The target is the toxin ParE1/3/4.

Target sequence: MTRLTVSAEAQVDLDGIAEYIARDNLAAAEQFVDKLAGMFDRLCEGPGIGSPRDDLMPGLRGRAFGSYIIYYLARHEVLEIVRVIHGARDQAKIFGALPNPSD

Starting binder sequence: SEADLEPEDAAELAELKVEAAPILALLIELMHLPIQLLLIKRNSSGADAEAEYARLERKARRVKGEAKRKLKKWSKRHKRYMRKIRRKRRAQ

Computed backbone of the complex, before any changes:
Amino acid sequence: MTRLTVSAEAQVDLDGIAEYIARDNLAAAEQFVDKLAGMFDRLCEGPGIGSPRDDLMPGLRGRAFGSYIIYYLARHEVLEIVRVIHGARDQAKIFGALPNPSD
Amino acid sequence: SEADLEPEDAAELAELKVEAAPILALLIELMHLPIQLLLIKRNSSGADAEAEYARLERKARRVKGEAKRKLKKWSKRHKRYMRKIRRKRRAQ
Repeated sequence: MTRLTVSAEAQVDLDGIAEYIARDNLAAAEQFVDKLAGMFDRLCEGPGIGSPRDDLMPGLRGRAFGSYIIYYLARHEVLEIVRVIHGARDQAKIFGALPNPSD
Repeated sequence: SEADLEPEDAAELAELKVEAAPILALLIELMHLPIQLLLIKRNSSGADAEAEYARLERKARRVKGEAKRKLKKWSKRHKRYMRKIRRKRRAQ
């Protein structure tokens, strides 16, 4: 059975999204997270349902989920959720952003 | 704009924001629970995992009830405040 991991950055993404939705509509936020968990489960069963995004990171795949994109890596027996990002954001900047602006 | 509020209305808004913080913490906790349940399902097995899953599922139900009740009360107070502010701005 494929194992699931969620990166620290993805956890922060999810907290922010859930908080944003819940301020306006708790039921919508609950529905969003339930559906998101279901999508993570489906990605574990069939990682090929997303599209390759090697342009952003080697081996990266992306799957649209409402207004967001789930970014993940499919490894042998492990699916890692890397980020969950609003589709309107600059994806290349997020993944290729300078490691430390103070450098 | 918040900057245009009379002092007592600014204080009431600040109080509403403070009261919202623990509700938001409950909502964030509630939103973690479906992912936590899925992580147990995918990464663990056996009687200990089944017991942990059941316990967390019960916690999710309790947290959901508490969050709903508190958010409903807060939302009614916030709506009443916003109606007051709109009325004051029309009178200006």

Every structure and outcome here is computed rather than measured, with effects on binding judged from predicted complexes and their interfaces.

## Candidate 1

What happens with L24K+R42K, which places two lysines in the binder's first helix?

Result: Predicted binding is essentially unchanged, so the starting binder remains the working design, the one to beat. Lys42 keeps Arg42's salt bridges to target Asp41 and Glu45 but loses its hydrogen bonds to the backbone of Thr2 and Asp41. Lys24 forms a salt bridge with target Glu19, which leucine only grazes. Gain and loss may offset each other.

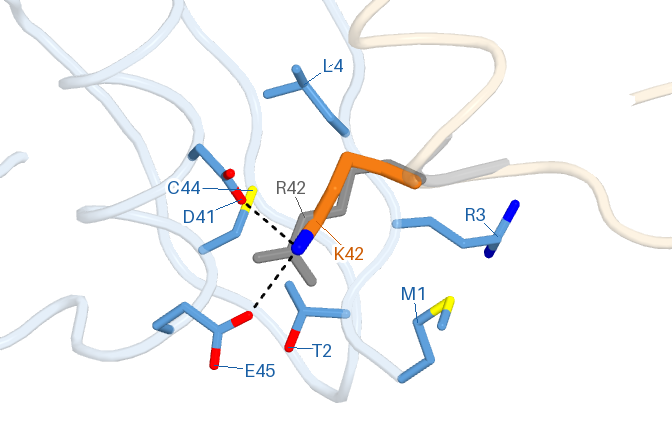
R42K near target Thr2, Asp41 and Glu45, with the old side chain in gray, the new one in orange and target residues in blue. Only one of the repeated predictions is pictured each time, with dashes for its possible hydrogen bonds; the text goes by what most predictions agree on, which may be fewer bonds.

## Candidate 2

How does the first helix respond to M31A+R42M?

Result: The candidate ranks far worse, and no reliable complex emerges. In the working design, Met31 lies against target Ala18, Ala29, Glu30 and Val33, a patch that alanine is probably too short to fill. Methionine at 42 has no charge to pair with target Asp41 and Glu45. Either loss could be responsible.

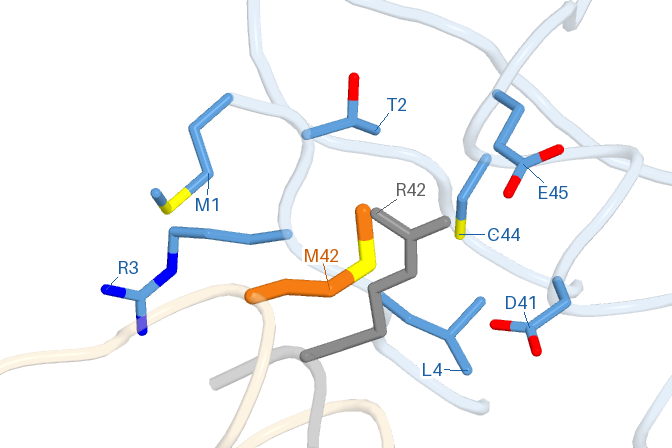
R42M beside target Asp41, Cys44 and Glu45.

## Candidate 3

What follows from L39F+R42N, about one helical turn apart?

Result: This pair is predicted to impair binding. Asn42 still hydrogen-bonds to the backbone of target Thr2 but forms no salt bridges, and Phe39 only brushes target Leu4, where leucine makes firm contact. The binder also shifts, moving its Leu27 from target Ala22 and Leu26 to Ala29 and Glu30. Backbone bonding alone appears not to replace arginine's charge.

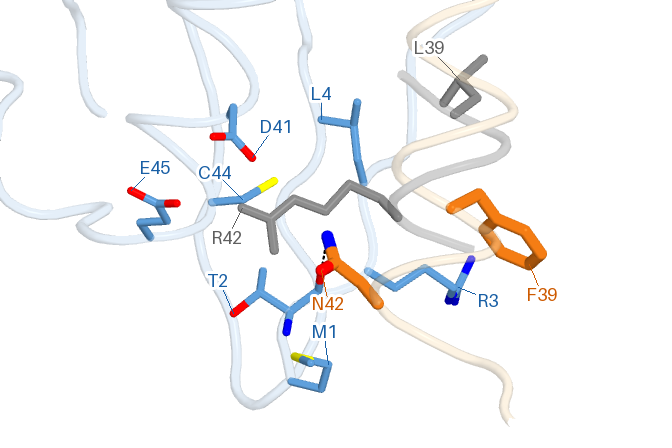
R42N and L39F with target Thr2, Leu4, Asp41 and Glu45.

## Candidate 4

R42I+K68L puts a hydrophobic residue in each binder helix. What is the effect?

Result: It underperforms in silico. Ile42 rests against target Arg3, Leu4 and Cys44 but cannot make arginine's hydrogen bonds or salt bridges. Leu68 scarcely reaches target Leu26, which the lysine leans against. Nonpolar contact seems a poor exchange beside the target's acidic residues, although both substitutions may contribute.

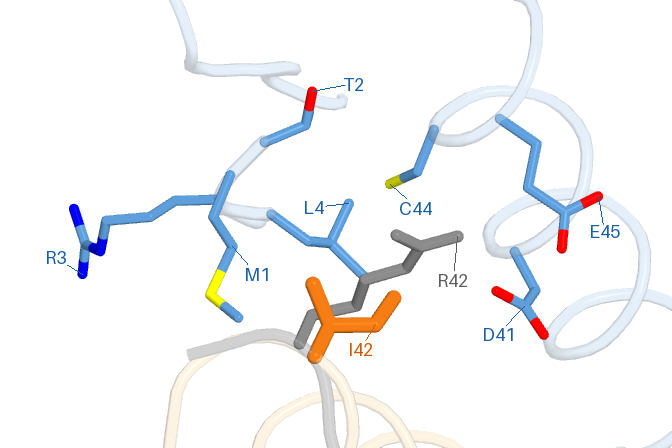
R42I among target Arg3, Leu4, Asp41 and Cys44.

## Candidate 5

What about L39Q+M82R, which makes one position in each helix more polar?

Result: The ranking hardly moves, and the working design stays. Gln39 contacts target Leu4 just as leucine does, so this site appears to accept a polar side chain. Binder position 82 has no lasting contact with the target in either form. The binder's Arg42 loses its hold on target Leu4 and the Asp41 backbone, at no evident cost.

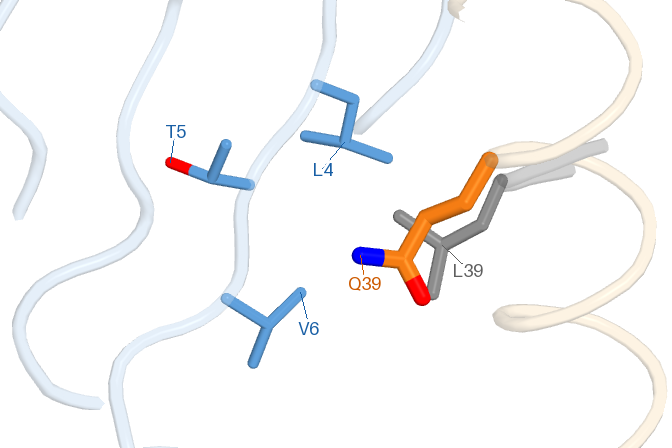
L39Q next to target Leu4, Thr5 and Val6.

## Candidate 6

How does M31F+R42S fare, with one side chain bulkier and the other smaller?

Result: It is predicted to impair binding severely, and the binder cannot be placed with confidence. A rigid phenylalanine ring may not fit where flexible Met31 meets target Ala29 and Val33. Serine at 42 is short and uncharged, so it cannot reproduce the salt bridges. The two effects cannot be separated.

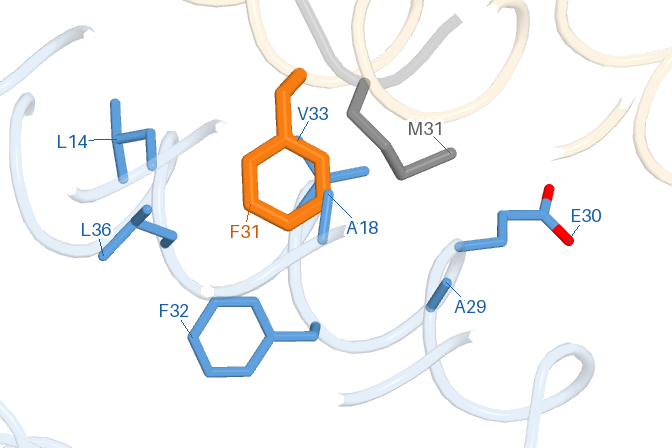
M31F near target Ala18, Ala29, Glu30 and Val33.

## Candidate 7

Does V18A+S44G, in the binder's first helix and the loop after it, make a difference?

Result: In silico, it performs on a par with the working design and is not kept. Neither position engages the target consistently, before or after substitution, which probably explains why trimming them matters so little.

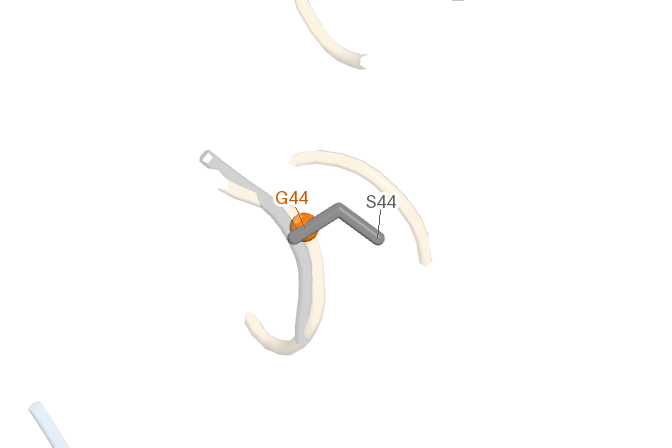
S44G, with no target residue near enough to be drawn.

## Candidate 8

What does L27D+L38W do, exchanging two first-helix leucines for an acid and an aromatic residue?

Result: The candidate underperforms by a wide margin, leaving no trustworthy model of the complex. Leu27 normally touches target Ala22 and Leu26, nonpolar neighbors that offer aspartate no partner. Leu38 nestles among target Leu4, Ala37, Phe40 and Asp41, where tryptophan may be too large. Either mismatch could disrupt the interface.

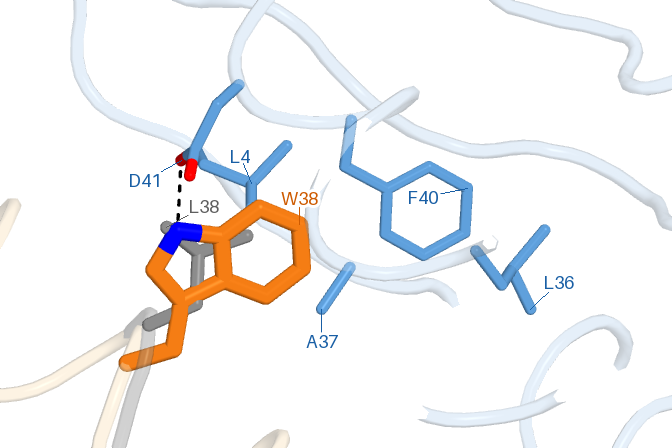
L38W among target Leu4, Ala37, Phe40 and Asp41.

## Candidate 9

Both substitutions in I35L+R42K are conservative. Where does the pair rank?

Result: It ranks much worse. Leu35 still touches target Phe40 but trades Ala37 for Val6, while Lys42 keeps the salt bridges without the backbone hydrogen bonds. Farther along, binder His32 loses its hydrogen bond to target Asp15. Because R42K is tolerated in candidate 1, suspicion falls on the altered shape at 35, though Lys24 may be compensating in that earlier case.

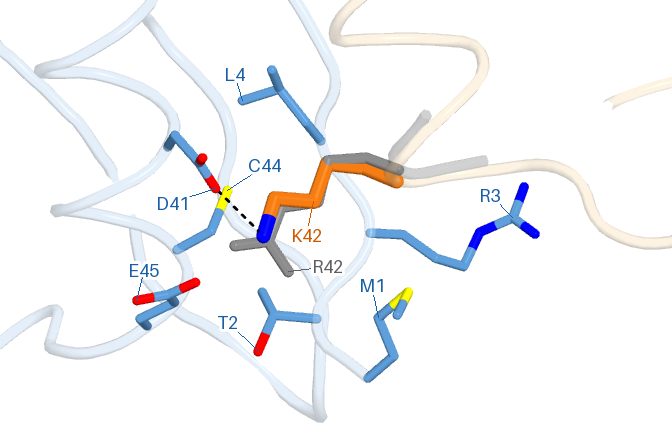
R42K with target Leu4, Asp41, Cys44 and Glu45.

## Candidate 10

And if the same lysine substitution is combined with a histidine, in L38H+R42K?

Result: A large loss of binding is predicted. His38 hydrogen-bonds to target Asp41 but gives up leucine's contacts with Leu4 and Phe40. Lys42 now touches only target Cys44, and binder Lys41 loses its salt bridge to Asp41 as well. A plausible reading is that Leu38's hydrophobic fit holds the nearby charges in position.

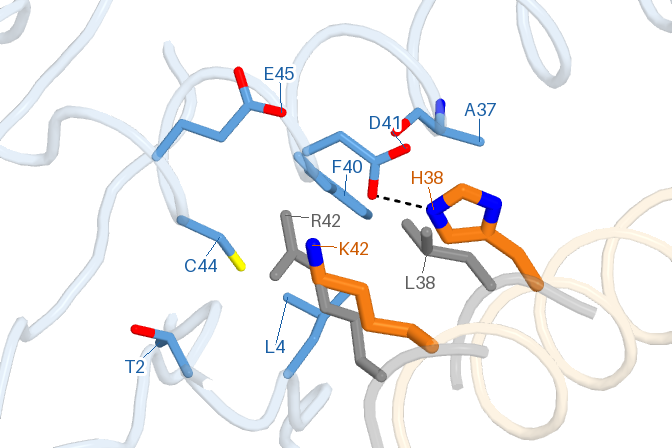
R42K and L38H near target Leu4, Phe40, Asp41 and Glu45.

## Candidate 11

H32G+P34L brings a glycine into the first helix and takes a proline out. What is the outcome?

Result: This pair is predicted to improve binding greatly and becomes the working design. Gly32 forfeits histidine's hydrogen bond to target Asp15, and Leu34 touches target Val33 as proline does, so the local contacts do not explain the gain. Proline lacks the backbone NH that a helix needs, and replacing it may let the helix settle differently. Consistent with that, binder Ile23, Leu24 and Leu27 gain contacts with target Leu26, Ala22 and Ala29, respectively, while Leu27 leaves Ala22 and Leu26.

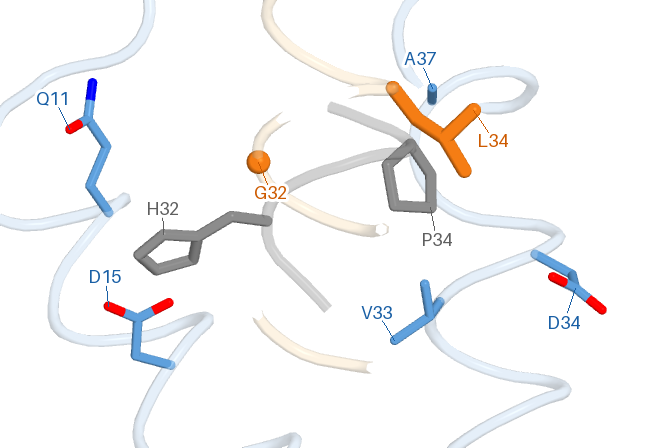
P34L and H32G near target Gln11, Asp15 and Val33.

## Candidate 12

How does this new working design take I23V+L39E?

Result: No real change in binding is predicted, and neither substitution is kept. Val23 preserves isoleucine's contact with target Leu26, and Glu39 preserves leucine's with target Leu4. The nonpolar stem of glutamate, like that of glutamine, may supply all that position 39 needs.

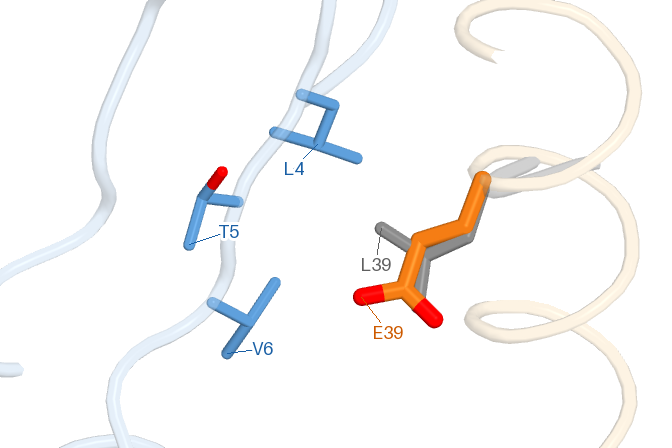
L39E beside target Leu4, Thr5 and Val6.

## Candidate 13

What comes of R42L+W74L, a leucine in each helix?

Result: The candidate falls far behind in silico, with no dependable binding arrangement. Leucine cannot supply Arg42's salt bridges to target Asp41 and Glu45 or its backbone hydrogen bonds. At 74, it replaces a broad ring that lies against target Leu26. Both may matter, but every candidate with an uncharged residue at 42 has ranked worse.

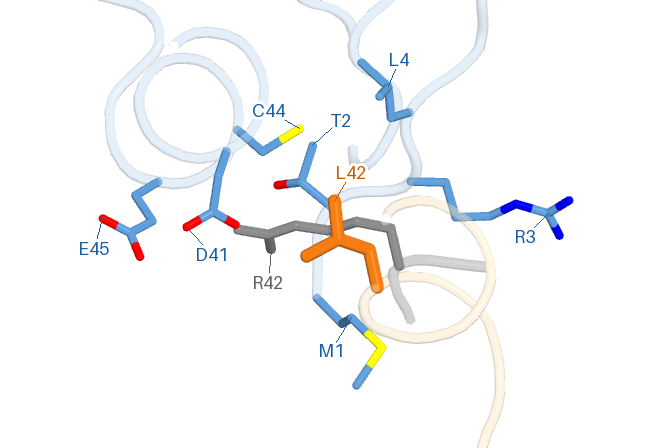
R42L near target Thr2, Asp41, Cys44 and Glu45.

## Candidate 14

Does moving the branch point of two first-helix side chains, with L24I+L30I, matter?

Result: The candidate ranks level with the working design, which stands. Ile24 retains the contacts with target Glu19 and Ala22, and Ile30 the contact with target Val33. These sites seem indifferent to which isomer fills them.

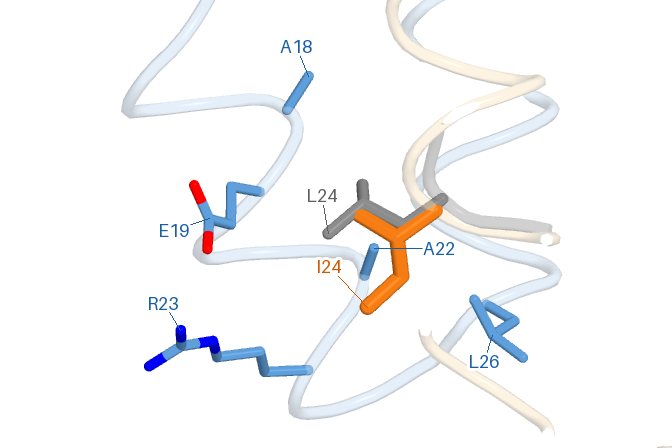
L24I beside target Glu19 and Ala22.

## Candidate 15

G32H+L39Q returns to the original histidine and revisits glutamine. How does it compare?

Result: It outperforms the working design in silico and takes its place. His32 hydrogen-bonds to target Gln11 and Asp15, where glycine offers nothing. Gln39 keeps the contact with target Leu4, and binder Ile35 regains target Phe40. Since L39Q looks neutral in candidate 5, histidine is the likelier contributor. That also points to P34L as the source of candidate 11's gain.

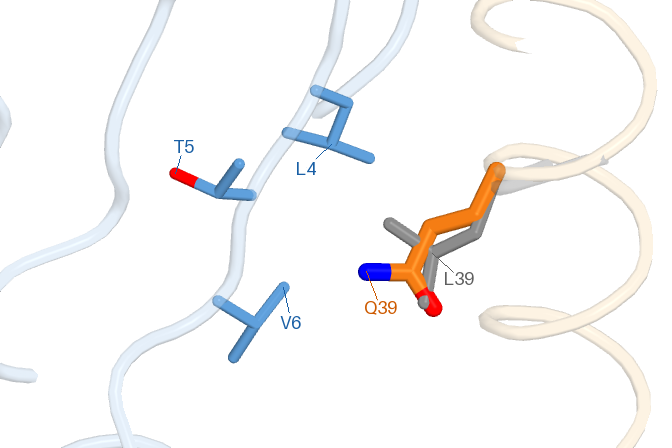
L39Q alongside target Leu4, Thr5 and Val6.

## Candidate 16

What happens when L27W+M31V changes the size of two neighbors on the first helix?

Result: The ranking is far worse. Trp27 touches the same target residues as leucine, Ala29 and Glu30, although binder Leu71 loses contact with Glu30. Met31 by now reaches target Leu14, Asp15, Val33 and Leu36, and valine retains only Val33. That lost reach is the clearest explanation, but tryptophan's bulk may share the blame.

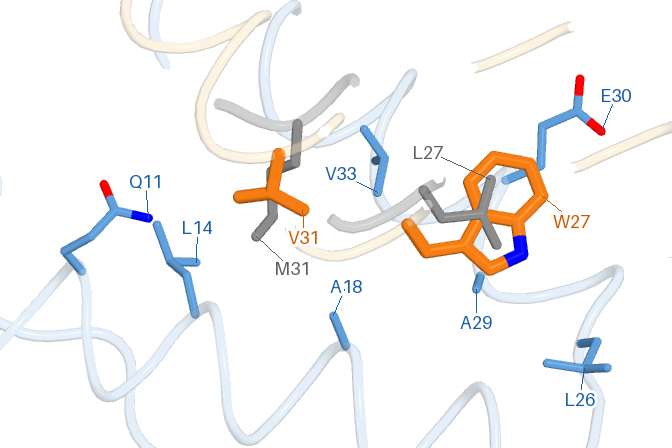
M31V and L27W near target Leu14, Ala29, Glu30 and Val33.

## Candidate 17

Which way does L24Y+K41Q, again in the first helix, move the prediction?

Result: The pair is predicted to impair binding. Tyr24 keeps leucine's contact with target Ala22 but loses Glu19. Neutral Gln41 gives up lysine's salt bridge to target Asp41 and merely skims Met1. The missing charge pair is a likely cause, though it is not tested alone.

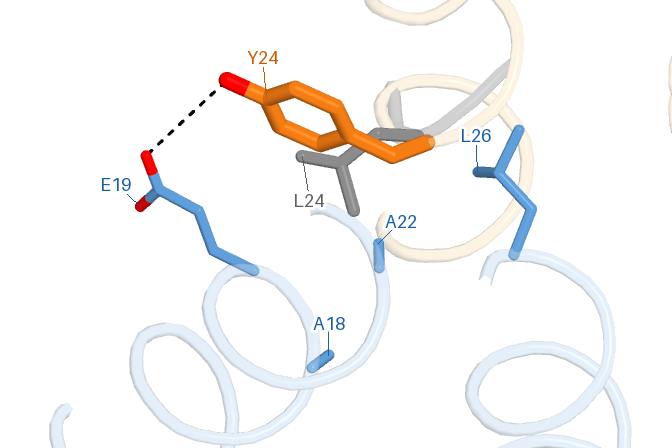
L24Y near target Glu19, Ala22 and Leu26.

## Candidate 18

What does K17R+K68R change, swapping lysine for arginine in each helix?

Result: Performance in silico is much the same, so the working design is retained. Binder position 17 stays out of regular contact with the target. Arg68 forms salt bridges with target Glu30 and Asp34, where lysine only grazes Glu30. These bring no clear benefit, perhaps because pairing charges also means stripping water from them.

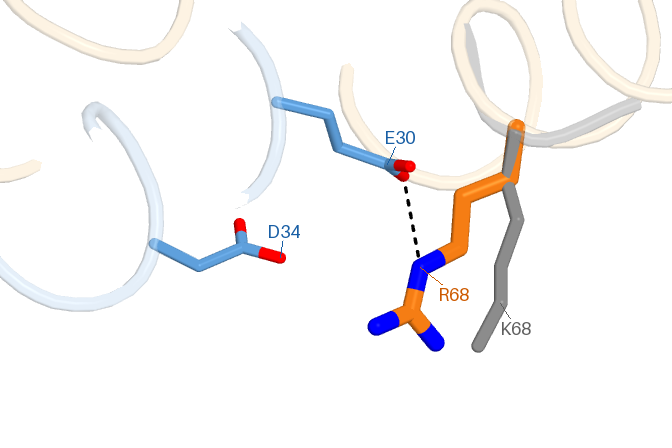
R68 from the K68R substitution, with target Glu30 and Asp34.

## What the target wants

The best design is candidate 15, which differs from the start by P34L+L39Q. It ranks far better than the starting binder, and its interface is predicted with confidence.

Final binder sequence: SEADLEPEDAAELAELKVEAAPILALLIELMHLLIQLLQIKRNSSGADAEAEYARLERKARRVKGEAKRKLKKWSKRHKRYMRKIRRKRRAQ

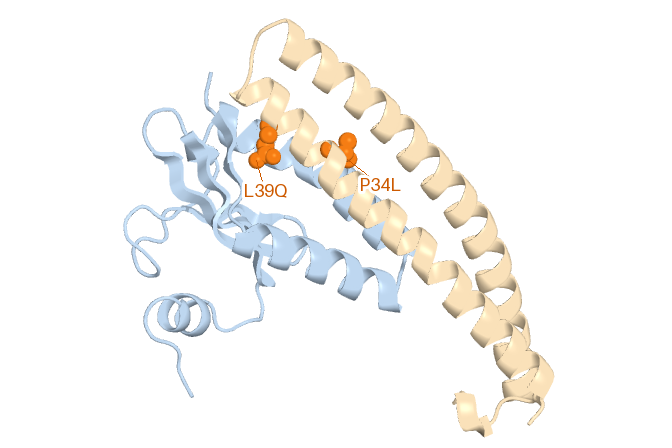
The final complex, with the target in pale blue, the binder in pale orange and the side chains that differ from the start as orange spheres.

The predictions favor a proline-free stretch of helix around binder position 34, flanked by well-fitted hydrophobic side chains. Leu27 meets target Ala29 and Glu30, while long, flexible Met31 reaches Leu14, Val33 and Leu36. Ile35 and Leu38 cover target Phe40, and the second helix adds Leu71 and Trp74 against target Leu26.

They also favor specific polar partners: His32 for target Gln11 and Asp15, Lys41 for target Asp41, and Arg42 for target Asp41, Glu45 and the Thr2 backbone. Binder positions 23, 24 and 30 accept similar aliphatic residues, and 39 accepts glutamine or glutamate.

The changes to avoid, inferred from paired substitutions, are removing the positive charge at 41 or 42, shortening or stiffening Met31, reshaping Ile35, and placing polar or bulky aromatic residues at 27 or 38.